The target is the bacterial plasmid stabilization protein, and the binder is an antibody Fv with one heavy and one light variable domain, each numbered sequentially along its own chain.

Target sequence: MAKYRVAFSDRAKKEMLSLSEETFNRIAEGCKRLEENPIPDGKHIKKLKGYESLFRLRVGDYRIVFHWKGSEVNIATILTRQDFGKKY
Starting binder, heavy then light: VH: QVQLVESGGGVVQPGRSLRLSCAASGFSIRDFDMHWVRQAPGKGLEWVALIEYKESKKYYADSVKGRFTISRDNSKNTVYLQVNTLRAEDTALYYCARAYSIFSSILKSILKYWGQGTLVTVSS VL: QSVLTQPPSVSAAPGQMVTISCSGSSSKIDEDSVSWYQHLPGTAPKLLIYDVYRRASGIPDRFSGSKSGTSVTLGITGLQTGDEADYYCGTSFISSSYLVFGGGTKLTVL

Modelled complex:
């Protein structure tokens, strides 16, 4: 049984659906690992400074922004590295 | 390369049972919702059953509830359909299919990969 | 009985275009997540279109999906004799993961 529940916002669902099948599956696999462990590791998962309970997961050229509270992990948006850098 | 290979079909009398198997390769079934779909002679596709990747929750079409049981063995990478109390109307080609994505909440019940099917004939 | 309605058959000559409609008879059907499947005799069904508009990997762009109101449509242009098959729309009920398929449309290429 997964330790955490991973859900996608409506925005993140639309962003996922705009991706190629290959990229979709790579990002989905990354997000599935958050079901077991969303804890920052300084490499793939980092807490975002200046935000309450906001984190990013790195999958290749993509940054997956998620909110984590208790056992709930909520994927907020899927950004390219470049767009992530502009916002965060 | 993703492949699904069904087996276990055959000719049986009404009231008897069969166990259908779906051997998967190229992916781990523990990560995906897995489905059975059938097609009776001269008919269209009919969804039969689903086992969710998480918690192995199971869902069935009304036509088979109480008679069919879907299950899986992740260590053998195989999905099963136990078909009990067979009726003439259960005669069909039975396909195993895999969901498109590991998060069914993003893409509902999209069947990307299908096997070749295994034939069940219920005849007296 | 099918809660997704498709025409039973369509036909056209090679090089022409056809459309196949799929419409739900109930508000319980998720018409925003409709998929299309091609079923050639003797083969496994093949996913063509998902989420109404999106082509599956490896599907040529002469296959397309569209939606108008509650009706979802598969379009096939540049018809080839190899396109002769049965075509099914499929979706789920809004409140569940249960799948439902349309009754199927037989495409004949004359």
């Amino acid at each position: 049984m997964a330790k955490y529940r991973v859900a996608f916002s409506d925005r993140a669902k639309k962003e996922m659906l705009s991706l190629s099948e290959e990229t979709f599956n790579r990002i989905a696999e990354g997000c599935k690992r958050l079901e077991e462990n969303p804890i920052p590791d300084g490499k793939h998962i980092k807490k975002l400074k200046g935000y309450e309970s906001l984190f990013r997961l790195r999958v290749g050229d993509y940054r997956i922004v998620f909110h984590w509270k208790g056992s709930e992990v909520n994927i907020a948006t899927i950004l390219t590295r470049q767009d992530f850098g502009k916002k965060y | 390369q993703v492949q699904l290979v069904e087996s276990g079909g055959g000719v049986v009398q009404p009231g008897r049972s069969l166990r259908l198997s779906c051997a998967a390769s190229g992916f781990s079934i523990r990560d995906f919702d897995m489905h059975w779909v059938r097609q009776a002679p001269g008919k269209g596709l009919e969804w039969v059953a689903l086992i969710e990747y998480k918690e192995s929750k199971k869902y069935y079409a009304d036509s088979v509830k109480g008679r069919f049981t879907i299950s899986r063995d992740n260590s053998k990478n195989t999905v099963y359909l136990q078909v009990n109390t067979l009726r003439a109307e259960d005669t069909a080609l039975y396909y195993c299919a895999r969901a498109y994505s590991i998060f069914s909440s993003i893409l509902k019940s999209i069947l990307k990969y299908w096997g070749q099917g295994t034939l069940v004939t219920v005849s007296s | 009985q099918s809660v997704l309605t498709q025409p039973p058959s369509v036909s056209a000559a090679p090089g022409q275009m056809v459309t196949i409609s799929c419409s739900g008879s109930s508000s319980k059907i998720d018409e925003d997540s409709v998929s299309w499947y091609q079923h050639l005799p003797g083969t496994a069904p093949k996913l063509l279109i998902y989420d109404v508009y999106r082509r599956a990997s490896g599907i040529p762009d002469r296959f397309s999906g569209s939606k108008s109101g509650t009706s979802v449509t598969l379009g096939i242009t540049g018809l080839q004799t190899g396109d002769e098959a049965d075509y099914y729309c499929g979706t789920s009920f809004i409140s569940s993961s249960y799948l439902v398929f349309g009754g199927g449309t037989k495409l004949t290429v004359l």

Everything that follows is computed, structures and verdicts alike: a model judges each modelled interface, and nothing has been measured.

The starting design is the first incumbent, the best design so far. In it, heavy D31 (CDR-H1) lies against the target's K32 and forms a salt bridge with it, while heavy Y100 (CDR-H3) rests on the target's E21 and F24. A candidate carries the mutations heavy D31->L and heavy Y100->V. Pick the right word for its binding: stronger or weaker?

Weaker, the model predicts, so the incumbent stays. Neither new side chain is placed with any confidence. A likely reason is that leucine has no charge to offer K32 and valine no aromatic ring to offer F24, though the pair can't be separated.

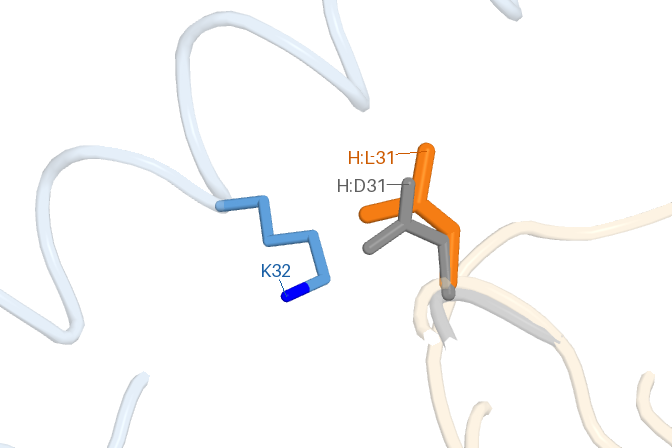
Heavy D31->L, laid onto the earlier design's pose, near the target's K32 (old side chain gray, new one orange, target residues blue). In every panel, a dashed line is a polar contact in that particular model; some don't hold up in repeat predictions, and the text doesn't count them.

Light R54 (CDR-L2) hydrogen-bonds through its side chain to the backbone of the target's L17 and also lies against that leucine. Can you tell me, is the light R54->L candidate better, worse, or the same as the incumbent for binding the target?

About the same, by prediction, and the incumbent stays. L54 loses the hydrogen bond but still covers L17. Perhaps apolar contact between the two leucines makes up for the lost polar one.

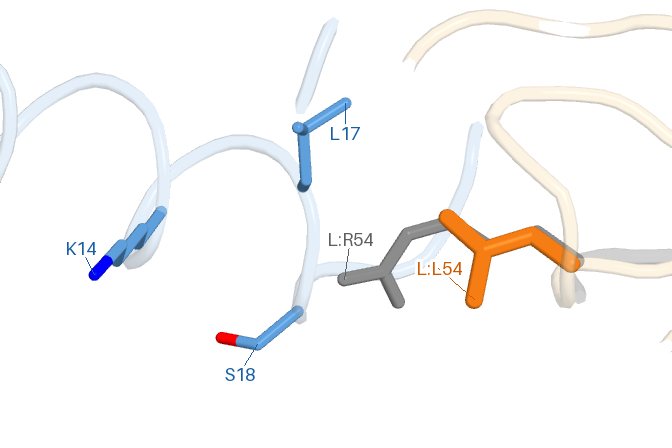
Light R54->L beside the target's K14, L17 and S18.

Heavy L107, in CDR-H3, touches the target's L17 and F24; heavy K112, in the same loop, forms a salt bridge with the target's E21. Should I expect heavy L107->N with heavy K112->R to leave binding intact, or change it?

Change it, and much for the better in the model's estimate; this candidate becomes the incumbent. R112 keeps the salt bridge and now lies against E21 as well, while N107 holds nothing on the target consistently. In the light chain, Y50 gains contact with L17, and D51 a salt bridge with the target's K14. Arginine's larger charged group may suit E21, but the test doesn't say which mutation helps.

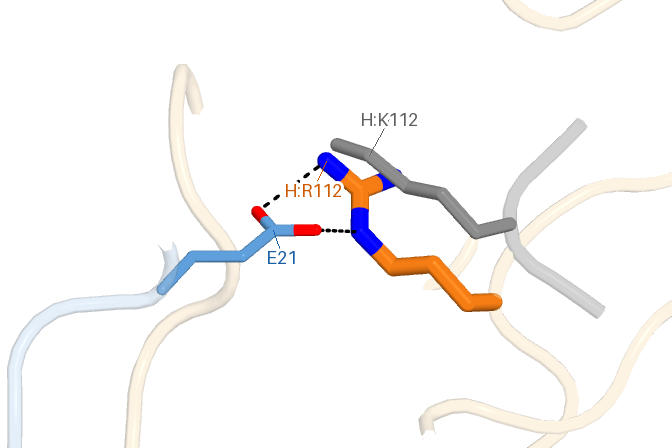
Heavy K112->R beside the target's E21.

Heavy Y53 (CDR-H2) hydrogen-bonds to the target's E35. Heavy I106 (CDR-H3) sits among the target's F8, M16, L17 and F24. If we introduced heavy Y53->R and heavy I106->L, should we expect the binder to improve?

Yes, improvement is expected, and this pair is carried forward. R53 forms a salt bridge with E35. L106 still meets F8, M16 and F24, exchanging L17 for K13, and heavy I102 gains contact with the target's E29. A positive charge facing the acidic E35 is one plausible cause, though either mutation could be responsible.

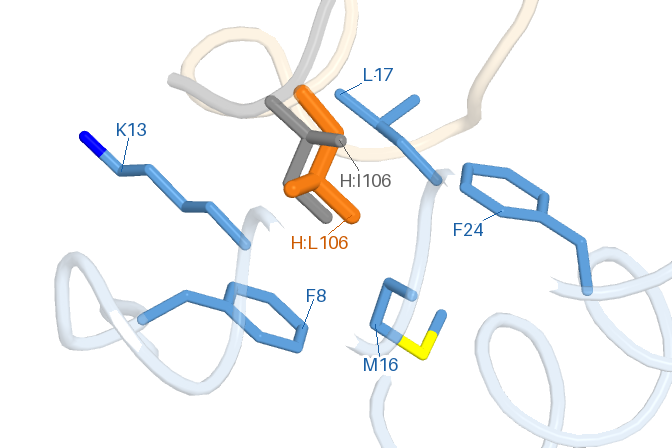
Heavy I106->L among the target's F8, K13, M16, L17 and F24.

Heavy Y100 still covers the target's E21 and F24, and light S57 (CDR-L2) also rests on E21. If you have time, could you check for me whether heavy Y100->D plus light S57->D gives the target a stronger partner than the incumbent?

No, a much weaker one is predicted, and the incumbent stays. The model can't place either aspartate with confidence. Both mutations bring negative charge towards the acidic E21, so repulsion is a reasonable inference; D100 also gives up the ring that lay on F24.

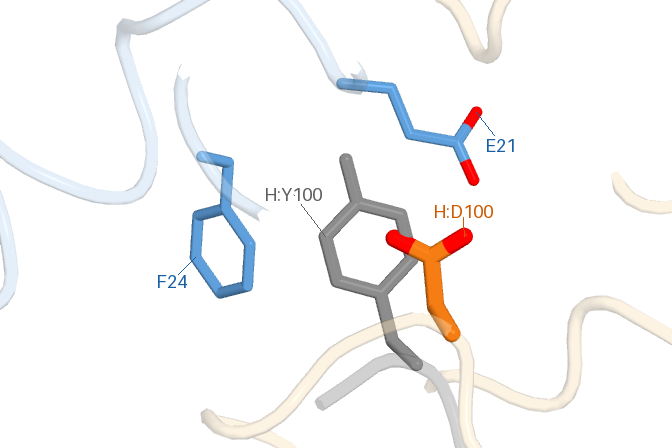
Heavy Y100->D, laid onto the earlier design's pose, near the target's E21 and F24.

Heavy R53 holds its salt bridge with the target's E35. Heavy F103 (CDR-H3) reaches the target's V6, F8, A28, C31, K32 and E35. With heavy R53->T and heavy F103->L together, pick the right word for the candidate's binding: stronger or weaker?

Weaker, according to the prediction, so neither mutation is kept. T53 makes no lasting contact, and L103 touches only F8, A28 and K32. Heavy D31 also loses its salt bridge with K32. The likely cost is a lost charge pair plus a smaller apolar surface, in shares that can't be told apart.

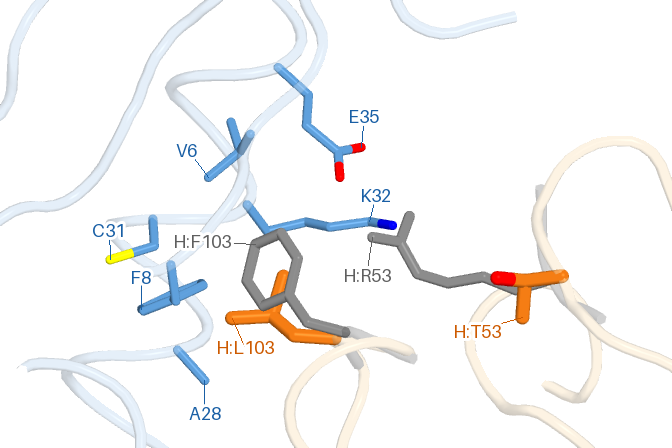
Heavy F103->L and heavy R53->T near the target's V6, F8, A28, C31, K32 and E35.

Heavy K54 (CDR-H2) forms a salt bridge with the target's E35, while heavy N107 and light A56 (CDR-L2) have no lasting contact. Is the candidate with heavy K54->D, heavy N107->L and light A56->P better, worse, or the same as the incumbent?

Better, the model suggests, and all three mutations go forward. D54 touches nothing consistently, L107 is back against L17 and F24, and P56 makes only slight contact with E21. Heavy D31 now lies against K32, and light R54 bonds to L17's backbone, though a few contacts around E21, L17 and S18 disappear. The restored leucine may help; the contacts don't explain why giving up K54's salt bridge does no visible harm.

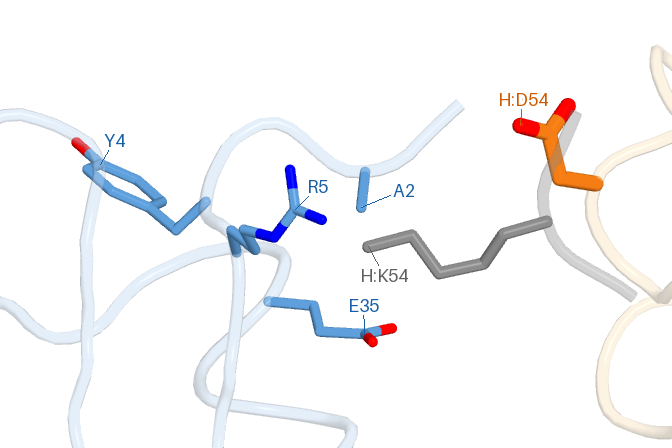
Heavy K54->D near the target's A2, Y4, R5 and E35.

Light D51 (CDR-L2) only grazes the target's L17, and light P56 only grazes E21. Should I expect light D51->L with light P56->A to leave binding to the target intact, or change it?

Change it, for the worse, by the model's reckoning; the incumbent stands. L51 does settle against L17, and A56 keeps the same faint touch on E21. Heavy R112 even gains contact with E21, while light R54 no longer lies on L17. These contacts don't account for the decline.

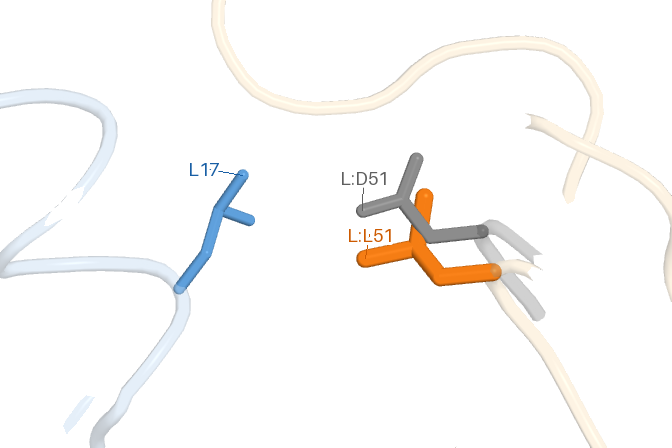
Light D51->L beside the target's L17.

Light P56 has its slight contact with the target's E21, and light S57 hydrogen-bonds to E21 through its own backbone. If we introduced light P56->D and light S57->R, should we expect the binder to improve?

No, expect a large decline, at least in the model; nothing is carried forward. R57 does gain a salt bridge with E21, but D56 holds no lasting contact, heavy Y100 loses both E21 and F24, and heavy D31 no longer lies against K32. The new charge pair apparently doesn't repay those losses.

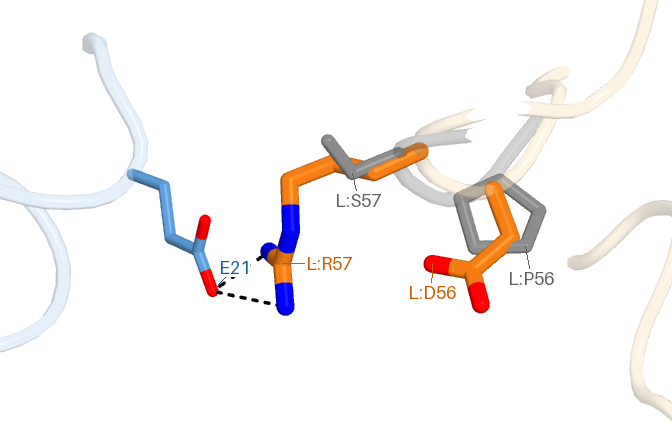
Light S57->R and light P56->D near the target's E21, with the old binder laid onto the new pose.

Heavy L106 sits against the target's F8, K13, M16 and F24. Could you check for me whether heavy L106->F, on its own, gives the target a stronger partner than the incumbent?

No, a far weaker one is predicted, and L106 remains. F106 touches the same four target residues. Heavy R112 gains contact with E21, and heavy F103 loses E35. The contacts don't explain so large a drop, though the bulkier ring may simply fit less well.

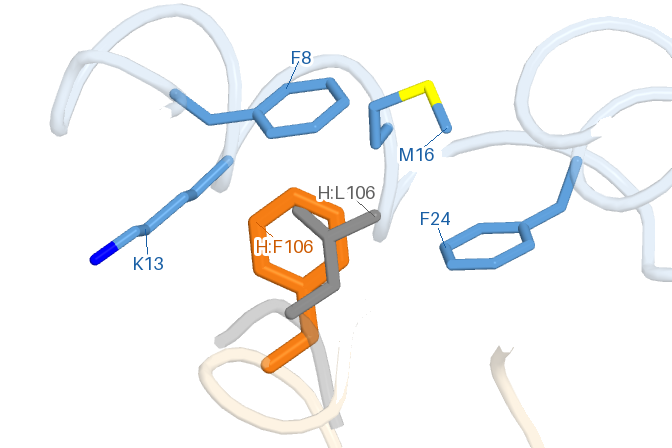
Heavy L106->F among the target's F8, K13, M16 and F24.

Heavy Y100 lies on the target's E21 and F24. The lone mutation is heavy Y100->F, which removes a hydroxyl and keeps the ring. Pick the right word for this candidate's binding: stronger or weaker?

Stronger, the model predicts, and F100 joins the incumbent. It covers the same E21 and F24, and heavy R112 now lies against E21 too. The hydroxyl seems unnecessary here, and a less polar ring may suit F24 better.

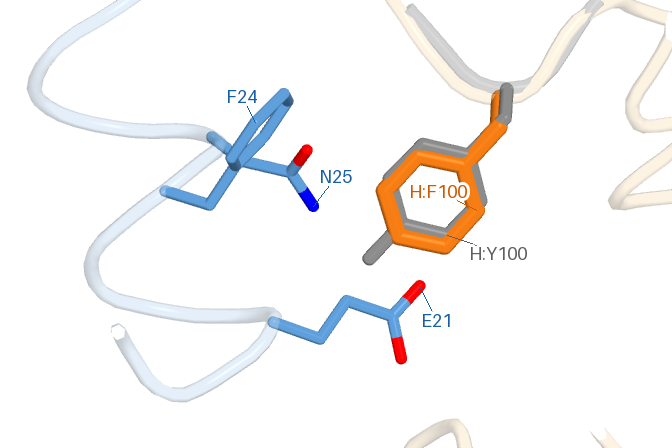
Heavy Y100->F near the target's E21, F24 and N25.

Heavy F100 covers the target's E21 and F24, heavy L106 meets F8, K13, M16 and F24, and light D51 grazes L17. Is the candidate with heavy F100->L, heavy L106->V and light D51->E better, worse, or the same as the incumbent for binding the target?

Worse, in the model's view, so the incumbent is unchanged. L100 keeps only F24, V106 keeps only F8 and F24, and E51 still just grazes L17. Heavy S105 gains a backbone hydrogen bond to K13. Smaller side chains at 100 and 106 probably cover less of the target, though the three mutations aren't separated.

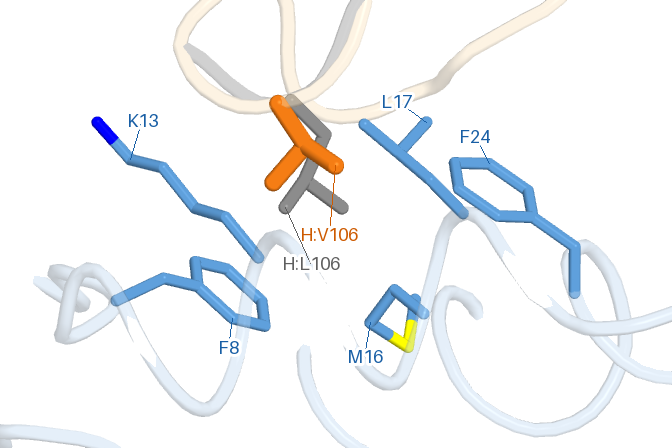
Heavy L106->V near the target's F8, K13, M16, L17 and F24.

Heavy S105 (CDR-H3) has marginal contact with the target's F8 and K13, and its neighbor L106 fills the space by F8, K13, M16 and F24. Should I expect heavy S105->D with heavy L106->E to leave binding intact, or change it?

Change it, much for the worse, if the prediction holds; both are dropped. D105 touches nothing consistently, and E106 keeps only K13. Heavy F103 also loses K32 and E35. A charged glutamate is probably a poor replacement for leucine beside F8, M16 and F24.

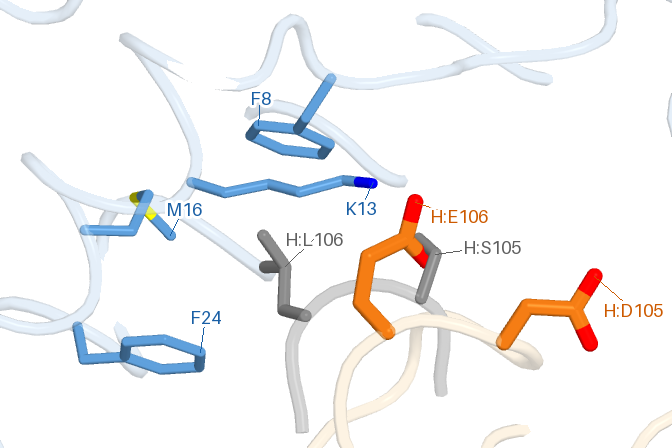
Heavy L106->E and heavy S105->D near the target's F8, K13, M16 and F24.

Heavy D31 lies against the target's K32 and pairs with its charge, heavy L107 touches L17 and F24, and light P56 grazes E21. If we introduced heavy D31->S, heavy L107->Y and light P56->L, should we expect the binder to improve?

No, expect a steep decline by prediction, and the incumbent stays. S31 has little more than a passing contact with K32, Y107 loses both its partners, and L56 grazes E21 as before. Light S57's backbone bond to E21 is gone too. Losing the charge opposite K32 is one likely cost among several.

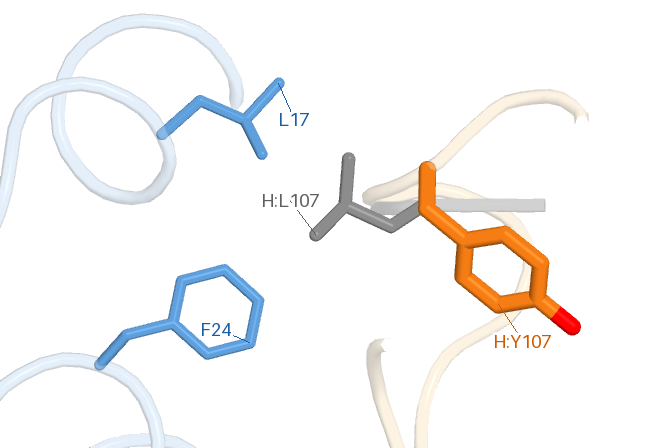
Heavy L107->Y near the target's L17 and F24.

Heavy R112 lies against the target's E21 and forms a salt bridge with it. Light R54 hydrogen-bonds through its side chain to L17's backbone and touches the target's S18. Could you check for me whether heavy R112->F plus light R54->T gives the target a stronger partner than the incumbent?

No, a much weaker one, the model expects. Neither new side chain is placed with confidence. Phenylalanine can't supply the positive charge that faces E21, which is a likely part of the loss; the share due to T54 is unknown.

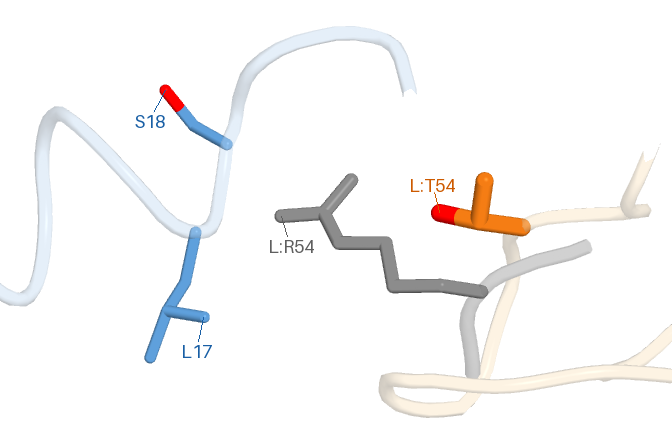
Light R54->T near the target's L17 and S18.

The incumbent with heavy F100 is therefore the overall best, predicted to bind far better than the starting design. It differs from the start by heavy Y53->R, K54->D, Y100->F, I106->L and K112->R, and light A56->P.

Best design, heavy then light: VH: QVQLVESGGGVVQPGRSLRLSCAASGFSIRDFDMHWVRQAPGKGLEWVALIERDESKKYYADSVKGRFTISRDNSKNTVYLQVNTLRAEDTALYYCARAFSIFSSLLKSILRYWGQGTLVTVSS VL: QSVLTQPPSVSAAPGQMVTISCSGSSSKIDEDSVSWYQHLPGTAPKLLIYDVYRRPSGIPDRFSGSKSGTSVTLGITGLQTGDEADYYCGTSFISSSYLVFGGGTKLTVL

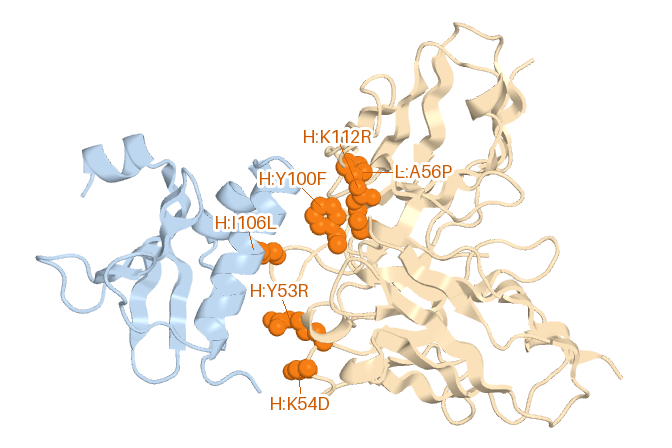
The whole final complex, target pale blue and binder pale orange, with the side chains that differ from the start as orange spheres.

What does this target want from a binder? The predictions favor matching its charges. Heavy 112 and heavy 53 call for a positive side chain, arginine in the best design, facing E21 and E35. Heavy 31 calls for an acid facing K32. Replacements without the charge appear only in weaker candidates, though always alongside other mutations.

Between those charges, the predictions favor an apolar center. Heavy 100 wants an aromatic ring, with phenylalanine beating tyrosine in a direct test. Heavy 106 wants leucine: phenylalanine alone is far worse, and valine and glutamate both appear in losing combinations. Heavy 103 seems to want phenylalanine's reach. Heavy 107 is less settled, since asparagine and leucine each arrive in an improved candidate, but leucine is the one that touches the target.

The light chain plays a supporting part. Position 54 accepts leucine about as well as arginine, at least in the early design, while changes at 51 and 57 appear only in losing combinations. Above all, the predictions advise against adding acids near E21, putting charge into the apolar center, or assuming that a new contact, even a salt bridge, pays for the ones it displaces.